# A minibinder against a DUF6950 domain-containing protein

The covered surface of the target, a DUF6950 domain-containing protein, consisted mainly of two loops and the adjoining parts of two helices. One loop presented alanines flanked by charged residues, and the other a histidine, an arginine and a proline. Structures and outcomes here were all computed by a model, and experiments might show different effects on binding.

Target sequence, possibly one domain of the protein: MISSNSAADPVRGSPQGRQPDWPERLAALTTAAEYRPFDAARWNCGRFAMAAVVACTGQRPSWQHRPTLAEMADTAGFPRVAVPFARAGDVVLATDPDRLGVVLDAGRAAFVGPAGLLRLPITACTIAWRVG

Starting binder, 63 residues: MEPLTPEEIEIWKKYAAYLGLDPEKWSFQAVILHMGDGDVDPEVKAEFRRDVDRAARRRAARA

Here is the predicted structure of the unmutated complex.
């Protein structure tokens, strides 16, 4: 059913930087998430973005809840970067509605949708955070 | 920004109150994420899940 995500137990003590195999780990996440539908309690944009950070760095982001998603994402300590400079594995925010997502490549980012991953152009994003 | 449906507004108020948050300060999306990600009583989280599913169905029906 809901897999016991080993990323829910990230490697403790790991460096904040990216894991050597981060591209493969991110690809595995997006493959696993391809048809996984949005679920407010179990699989939402925050959980997806967190899983992507764990895939890339081996550590859970220490997000603190804040009045907006952007403010929450800021609390993890990753610096904001201009969206055109975001790279695969970076966290992004799209608006209308506000959603956290993950950059796949120079032109696209992934978000949790009602039937699985939605891919939007990076130009739909307004903020990016450099992960690792 | 698309306006919130009446069902979404009720979810916003209900779960902001449950969390002790001011909905005039905390966005709907932030309240939803707090409920989904937070350490919430499992029975309350199950009710939250049902409320959100119902609201999503009502939004789709309005389109």
């Amino acid at each position: 059913m809901i897999s016991s995500n080993s990323a829910a137990d990230p490697v403790r003590g790991s460096p904040q930087g990216r894991q050597p195999d981060w591209p493969e780990r991110l690809a595995a996440l997006t493959t696993a998430a391809e048809y996984r539908p949005f679920d407010a309690a179990r699989w939402n944009c925050g959980r997806f973005a967190m899983a992507a950070v764990v895939a890339c760095t081996g550590q859970r982001p220490s997000w603190q809840h804040r009045p907006t998603l952007a403010e929450m994402a800021d609390t993890a300590g990753f610096p904001r970067v201009a969206v055109p400079f975001a790279r695969a594995g970076d966290v992004v925010l799209a608006t209308d509605p506000d959603r956290l997502g993950v950059v796949l490549d120079a032109g696209r980012a992934a978000f949790v949708g009602p039937a699985g991953l939605l891919r939007l152009p990076i130009t739909a994003c307004t903020i990016a955070w450099r992960v690792g | 920004m698309e306006p919130l449906t009446p069902e979404e507004i009720e979810i916003w108020k209900k779960y902001a109150a449950y969390l002790g948050l001011d909905p005039e300060k905390w966005s709907f999306q932030a309240v939803i994420l707090h409920m989904g990600d937070g350490d919430v009583d499992p029975e309350v989280k199950a009710e939250f899940r049902r409320d959100v599913d119902r609201a999503a169905r009502r939004r789709a029906a309005r389109a």

In the starting complex, binder helix 2 and the loop before it lay along the target's H65–L69 and reached its G46 and R47. Binder helix 3 covered the target's D39–R42. Every swap was made in the binder, and each design was compared with the parent sequence, meaning the best one up to that point.

## Positions facing the target's two loops

The first design carried F48N, in helix 3, where the phenylalanine had rested on the target's A40. By the model, it was much less likely to bind. No reliable placement on the target emerged. Asparagine is short and polar, and probably made a poor cover for the methyl group of an alanine.

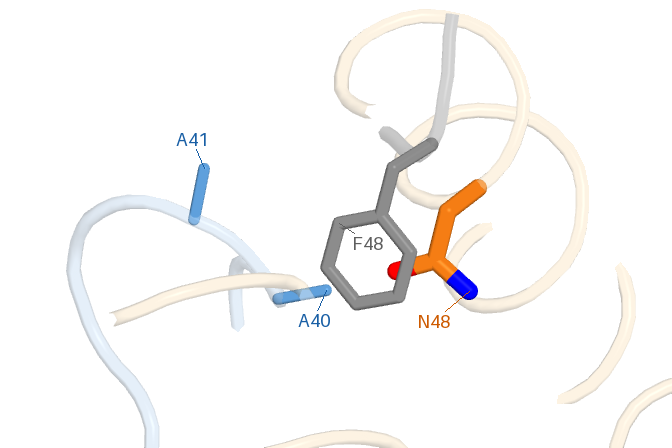
F48N beside the target's A40 and A41, with the old side chain in gray, the new one in orange and target residues in blue. The close-ups each come from a single predicted structure, whose polar contacts are dashed; the discussion ignores those that don't recur across predictions.

K25Y + F48E replaced a loop lysine that grazed the target's P67, along with the same phenylalanine over A40. This design came out far behind in the prediction, and its position on the target was uncertain. A carboxylate against a nonpolar patch was a plausible liability, although the tyrosine could also have contributed.

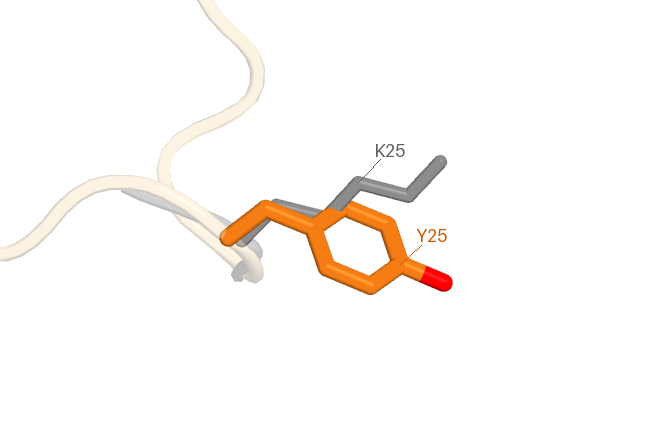
K25Y, with the variant laid onto the earlier design's pose and no target residue near enough to draw.

G36K put a lysine into helix 2, at a glycine whose backbone hydrogen-bonded to the target's R47. The model rated binding as far less likely and found no convincing complex. The glycine sat close to the target's surface, so a long side chain probably had no room, and its positive charge would also have been near R47.

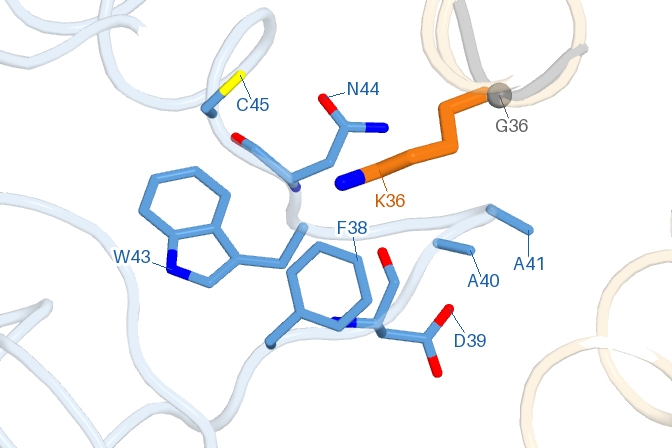
G36K laid onto the earlier design's pose, with the target's F38–A41 and W43–C45.

In S27A + G36R, that glycine was exchanged together with a serine that hydrogen-bonded to the backbone of the target's P67 through both its main chain and its hydroxyl. The pair fell well behind the parent sequence in the prediction. The binder had no dependable pose. Alanine lacks the hydroxyl and arginine is bulkier still than lysine, so either swap could have been responsible.

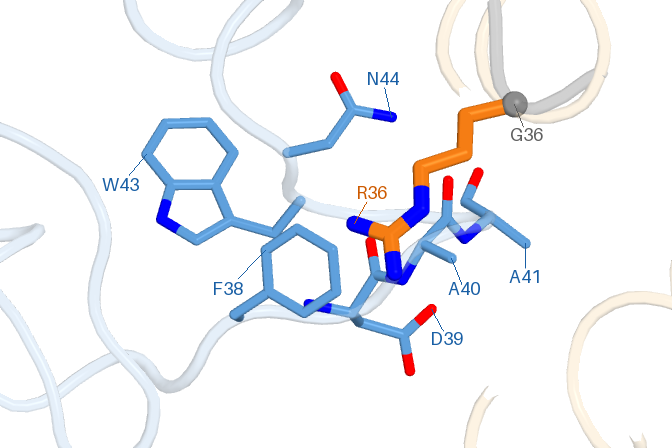
G36R laid onto the earlier design's pose, with the target's F38–A41, W43 and N44.

W26Y + G36E altered the tryptophan lying across the target's H65, R66 and P67, as well as the glycine bonded to R47. Binding became much less likely, by the model, and no clear arrangement was found. Glutamate's opposite charge brought no rescue, consistent with a size limit at position 36, but the smaller ring at position 26 confounded that reading.

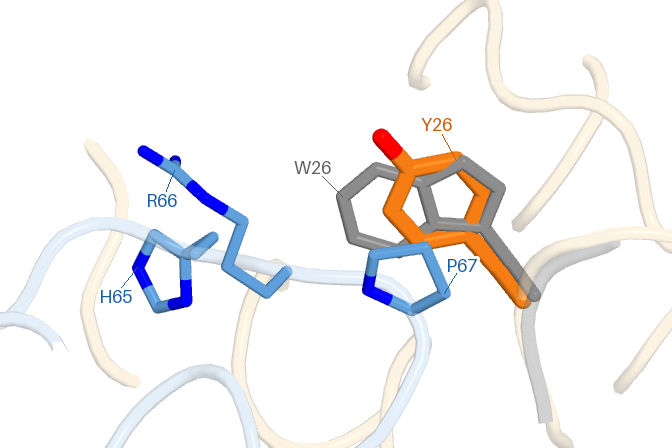
W26Y laid onto the earlier design's pose, with the target's H65, R66 and P67.

I32S + F48L changed two side chains facing the target's A40, which the isoleucine only brushed and the phenylalanine pressed against. The prediction put this design far behind. It could not be placed with confidence. Leucine kept position 48 nonpolar, but shrinking both residues at once may have left the patch poorly filled or loosened the binder's own packing.

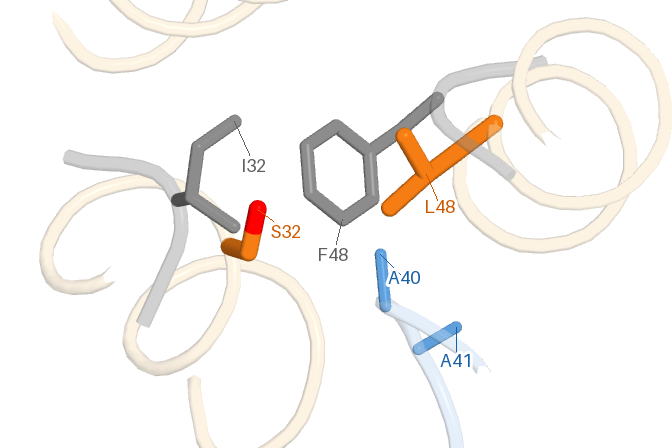
I32S + F48L near the target's A40 and A41.

K25L was tested alone, at the lysine that only skimmed the target's P67. By the model, the design was far less likely to bind, and it had no settled pose. So light a contact did not explain so large a loss. The starting sequence was still the parent.

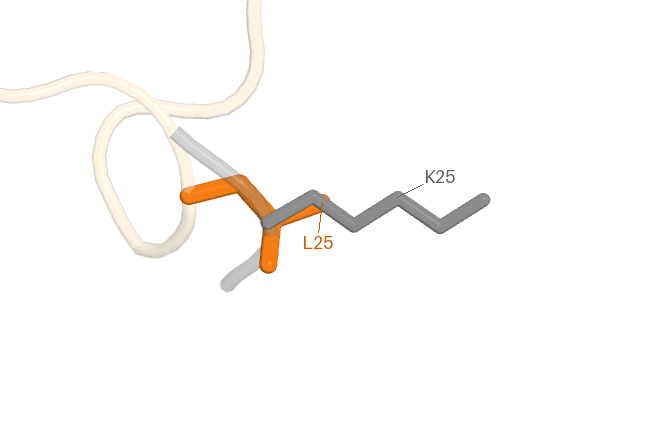
K25L, with no target residue close enough to be drawn.

## The end of helix 2 and the middle of helix 3

D37E + F48M lengthened an aspartate that lay against the target's H65 and replaced the phenylalanine on A40. The design came out ahead in the prediction and became the parent sequence. Binder E37 now lay against the target's R47, formed a salt bridge with it and hydrogen-bonded to N44, while binder G36 lost its backbone bond to R47. Binder M48 kept the contact with A40. The extra methylene probably let the acid reach new partners, and flexible methionine preserved a nonpolar cover, but the two contributions were not separated.

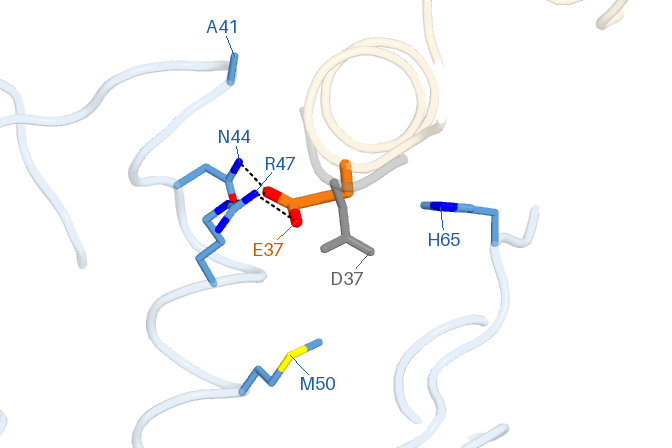
D37E among the target's A41, N44, R47, M50 and H65.

M1K + R49D replaced the N-terminal methionine, which touched the target's D96, and an arginine in helix 3. That arginine formed a salt bridge with the target's D39 and lay against A41 and R42, despite sharing the charge of R42. The model judged binding much less likely and gave no trustworthy complex. An acid facing D39 would turn attraction into repulsion, a likely cause, though an effect of the lysine was not excluded.

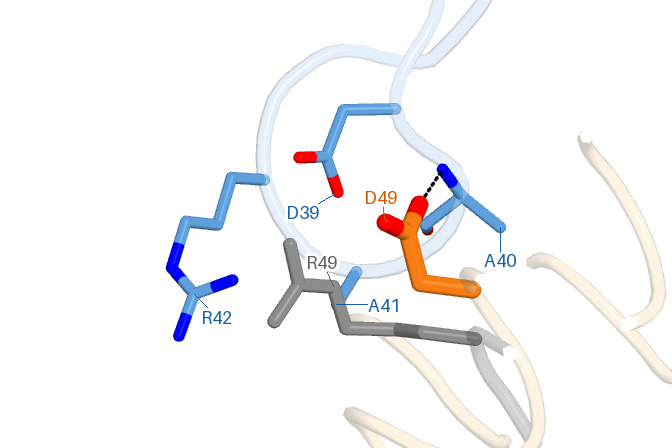
R49D beside the target's D39, A40, A41 and R42.

D53N converted a helix 3 aspartate, which had no steady contact with the target, to its amide. This design was more likely to bind, by the model, and the swap was carried forward. Binder N53 sat against the target's D39 and hydrogen-bonded both to it and to the backbone of A40. Binder V52 and A56 gained contact with the target's F38, and binder E37 met H65 while losing its bond to N44. Removing a negative charge near D39 and supplying a hydrogen-bond donor probably let helix 3 settle closer.

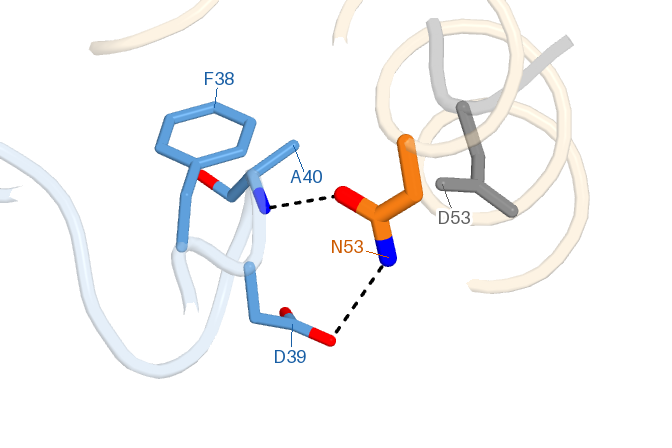
D53N beside the target's F38, D39 and A40.

## The face against the target's H65–T68 loop

A30R placed an arginine in helix 2, where the alanine was tucked against the target's P67 and T68. It came out far behind in the prediction, with no well-defined position on the target. A methyl group fitted this close approach, and a long, charged side chain probably could not.

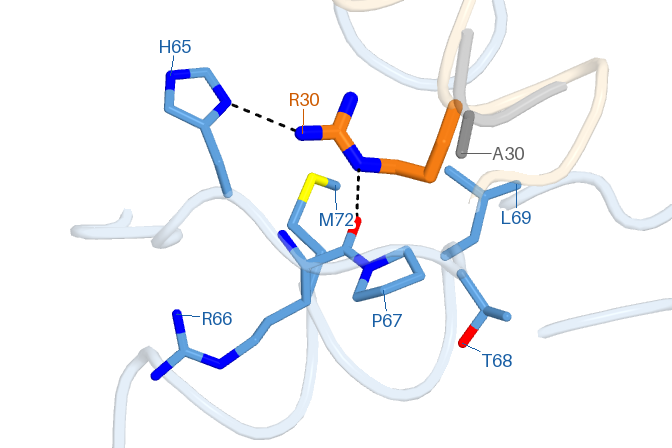
A30R with the target's H65–L69 and M72.

W26M exchanged the tryptophan spanning the target's H65, R66 and P67 for methionine. The modelled likelihood of binding dropped sharply. No reliable pose remained, suggesting that a thin, flexible chain could not stand in for the broad indole ring even though it was nonpolar.

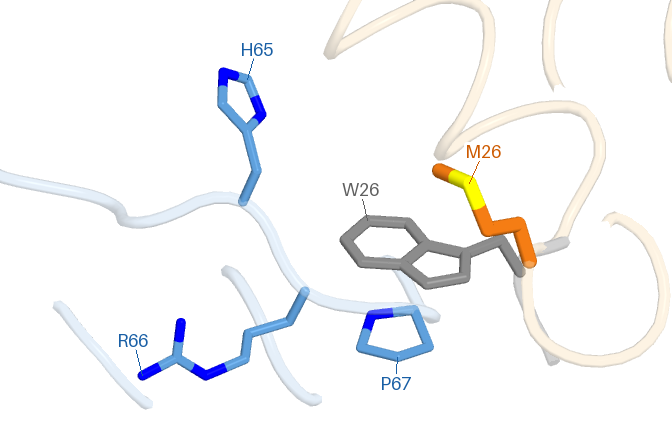
W26M laid onto the earlier design's pose, with the target's H65, R66 and P67.

I32V + H34K shortened the isoleucine at the edge of the target's A40 and replaced a histidine resting on its H65. In the prediction the pair came out ahead, giving the next parent sequence. Binder V32 made fuller contact with A40, and K34 still lay against H65. Binder L33 added a contact with the target's N44, while binder E37 gave up its salt bridge to R47 and hydrogen-bonded to H65. A smaller but still nonpolar residue at position 32 may have let helix 2 seat differently, although neither swap was tested alone.

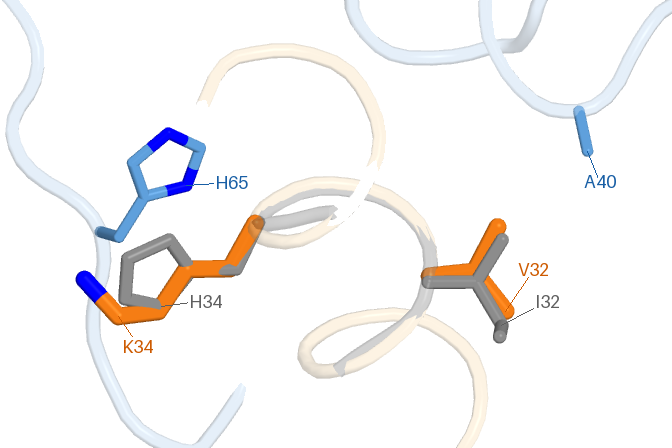
I32V + H34K with the target's A40 and H65.

## Contacts on both sides of the interface

E37D + N53L shortened the glutamate bonded to the target's H65 and replaced the asparagine bonded to D39 and the backbone of A40. By the model, this design was much less likely to bind. Binder D37 retained the hydrogen bond to H65 and also formed a salt bridge with the target's R47. Binder L53 made no steady contact, and A56 came away from the target's F38. Since leucine's side chain cannot form hydrogen bonds, position 53 was the likelier source of the loss.

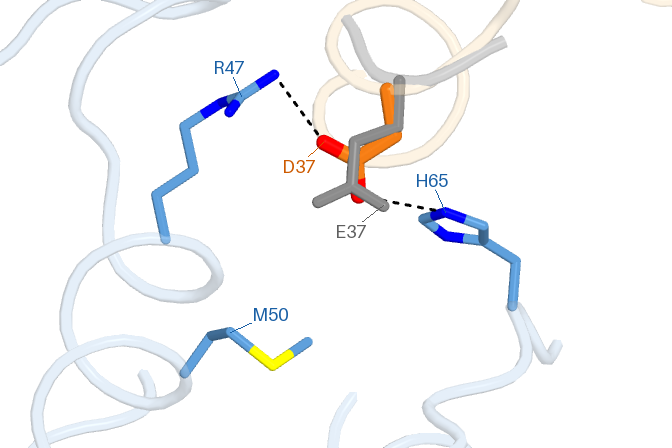
E37D near the target's R47, M50 and H65.

E37P + R49N changed the same glutamate at H65 and the arginine paired with the target's D39. The prediction left it far behind the parent sequence. Binder P37 still touched H65 but without a hydrogen bond, and N49 kept only the contact with the target's A41. The binder's W26 lost the target's H65, its S27 side chain lost the bond to P67, and its L33 lost N44. A new backbone bond between binder E2 and target D96 did not compensate. The missing salt bridge and a proline-induced distortion of helix 2 were both plausible causes.

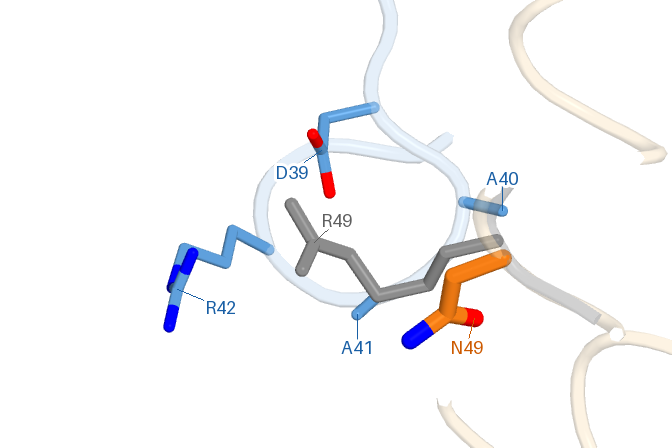
R49N beside the target's D39, A40, A41 and R42.

E2K + W26Y reversed the charge of a residue only marginally touching the target's D96 and replaced the tryptophan over H65–P67. The model found binding far less likely and could not position the binder with confidence. Tyrosine at position 26 had now accompanied a large loss with two different partner swaps, which pointed to the missing indole without isolating it.

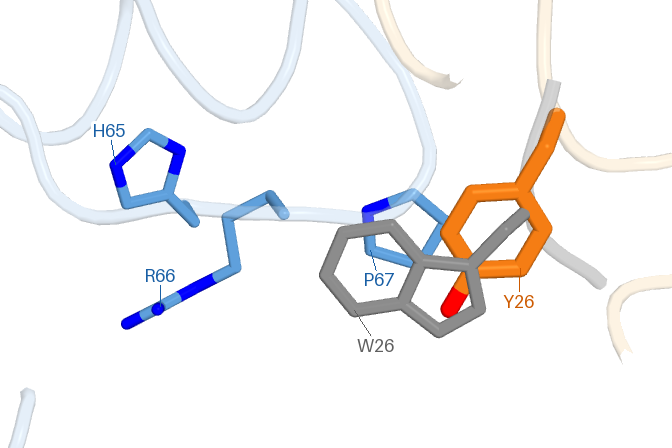
W26Y with the target's H65, R66 and P67.

W26F, a single swap, put a smaller aromatic ring where tryptophan covered the target's H65, R66 and P67. This design trailed the parent sequence by a wide margin in the prediction. It had no convincing pose. Aromatic character alone was apparently insufficient, and the size or shape of the indole probably mattered.

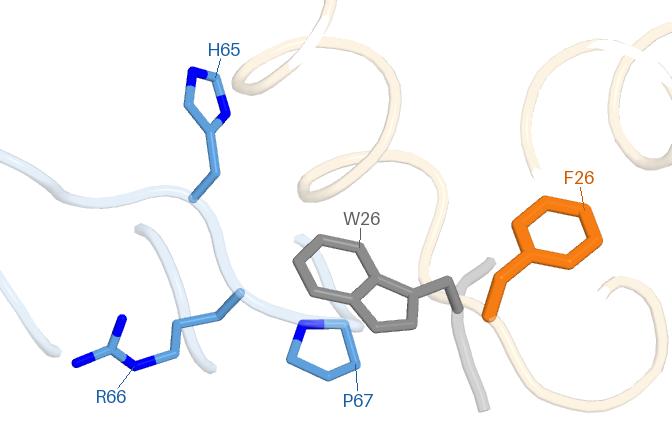
W26F laid onto the earlier design's pose, with the target's H65, R66 and P67.

R49E + A60N replaced the arginine that bridged to the target's D39 and an alanine late in helix 3 that touched P114. Binding was much less likely, by the model, and no dependable complex was obtained. Repulsion between the glutamate and D39 would fit the other results at position 49, though the larger, polar asparagine might also have disturbed the contact with P114.

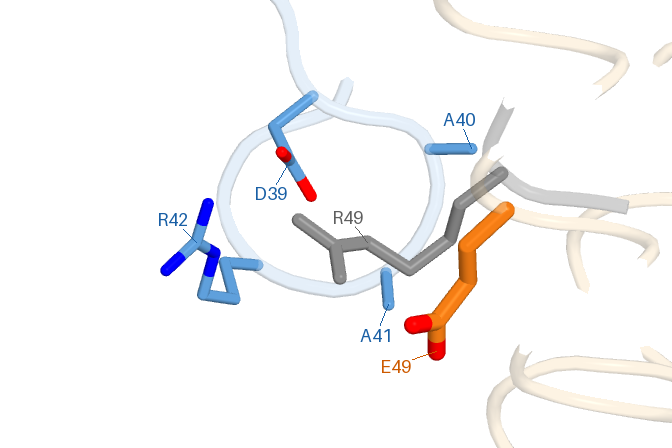
R49E beside the target's D39, A40, A41 and R42.

G36A + E37F changed the glycine, by then only in faint contact with the target's A41 and R47, and the glutamate bonded to H65. The design came out ahead in the prediction, and both swaps were kept. Binder A36 sat against A41, and its backbone again hydrogen-bonded to R47. Binder F37 spread across the target's G46, R47, M50 and H65, while binder V32 lost its contact with A40. A methyl group apparently fitted where long side chains had not, and the phenyl ring probably filled a space that the acids had only partly occupied. The gain could not be assigned to either swap alone.

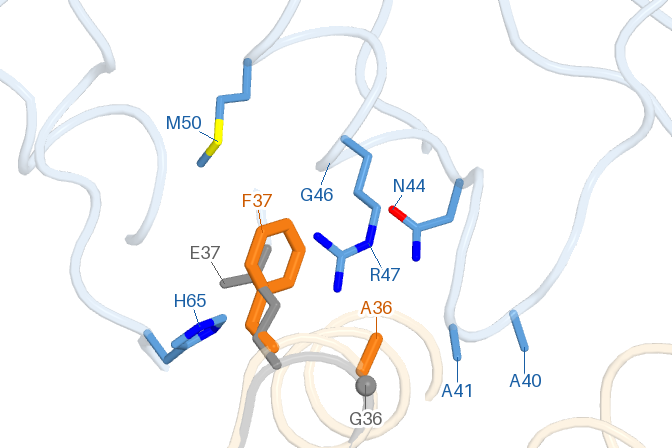
G36A + E37F with the target's A40, A41, N44, G46, R47, M50 and H65.

## The interface as a whole

The best design overall carried I32V + H34K + G36A + D37F + F48M + D53N relative to the start. By the model, it was far more likely to bind than the starting sequence, and its interface was predicted with confidence.

Final binder sequence: MEPLTPEEIEIWKKYAAYLGLDPEKWSFQAVVLKMAFGDVDPEVKAEMRRDVNRAARRRAARA

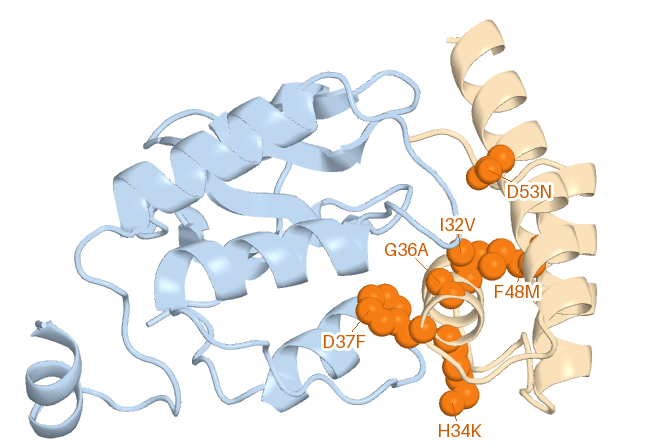
The whole final complex, with the target in pale blue, the binder in pale orange and side chains that differ from the start as orange spheres.

Against the target's H65–T68 loop, the predictions favored tryptophan at binder position 26 and a small residue at 30. The best design also kept K25 and the hydrogen-bonding S27 at the target's P67, with lysine at 34 against H65. Binder L33 covered the target's N44, G46, L69 and M72, but was never varied. Next to the target's R47, the favored combination was alanine at 36 and phenylalanine at 37, and a salt bridge to R47 was dispensable.

At the target's F38–R42 loop, the predictions favored a sizeable nonpolar side chain at binder position 48, methionine in the best design, with valine at 32 nearby. The target's D39 was best met by arginine at 49 and asparagine at 53, the latter being the only improvement traced to a single swap.

Single swaps that the predictions disfavored were leucine at 25, methionine or phenylalanine at 26, arginine at 30, lysine at 36 and asparagine at 48. Paired swaps suggested also avoiding other long side chains at 36, proline at 37, acids at 48 or 49, and a residue unable to hydrogen-bond at 53.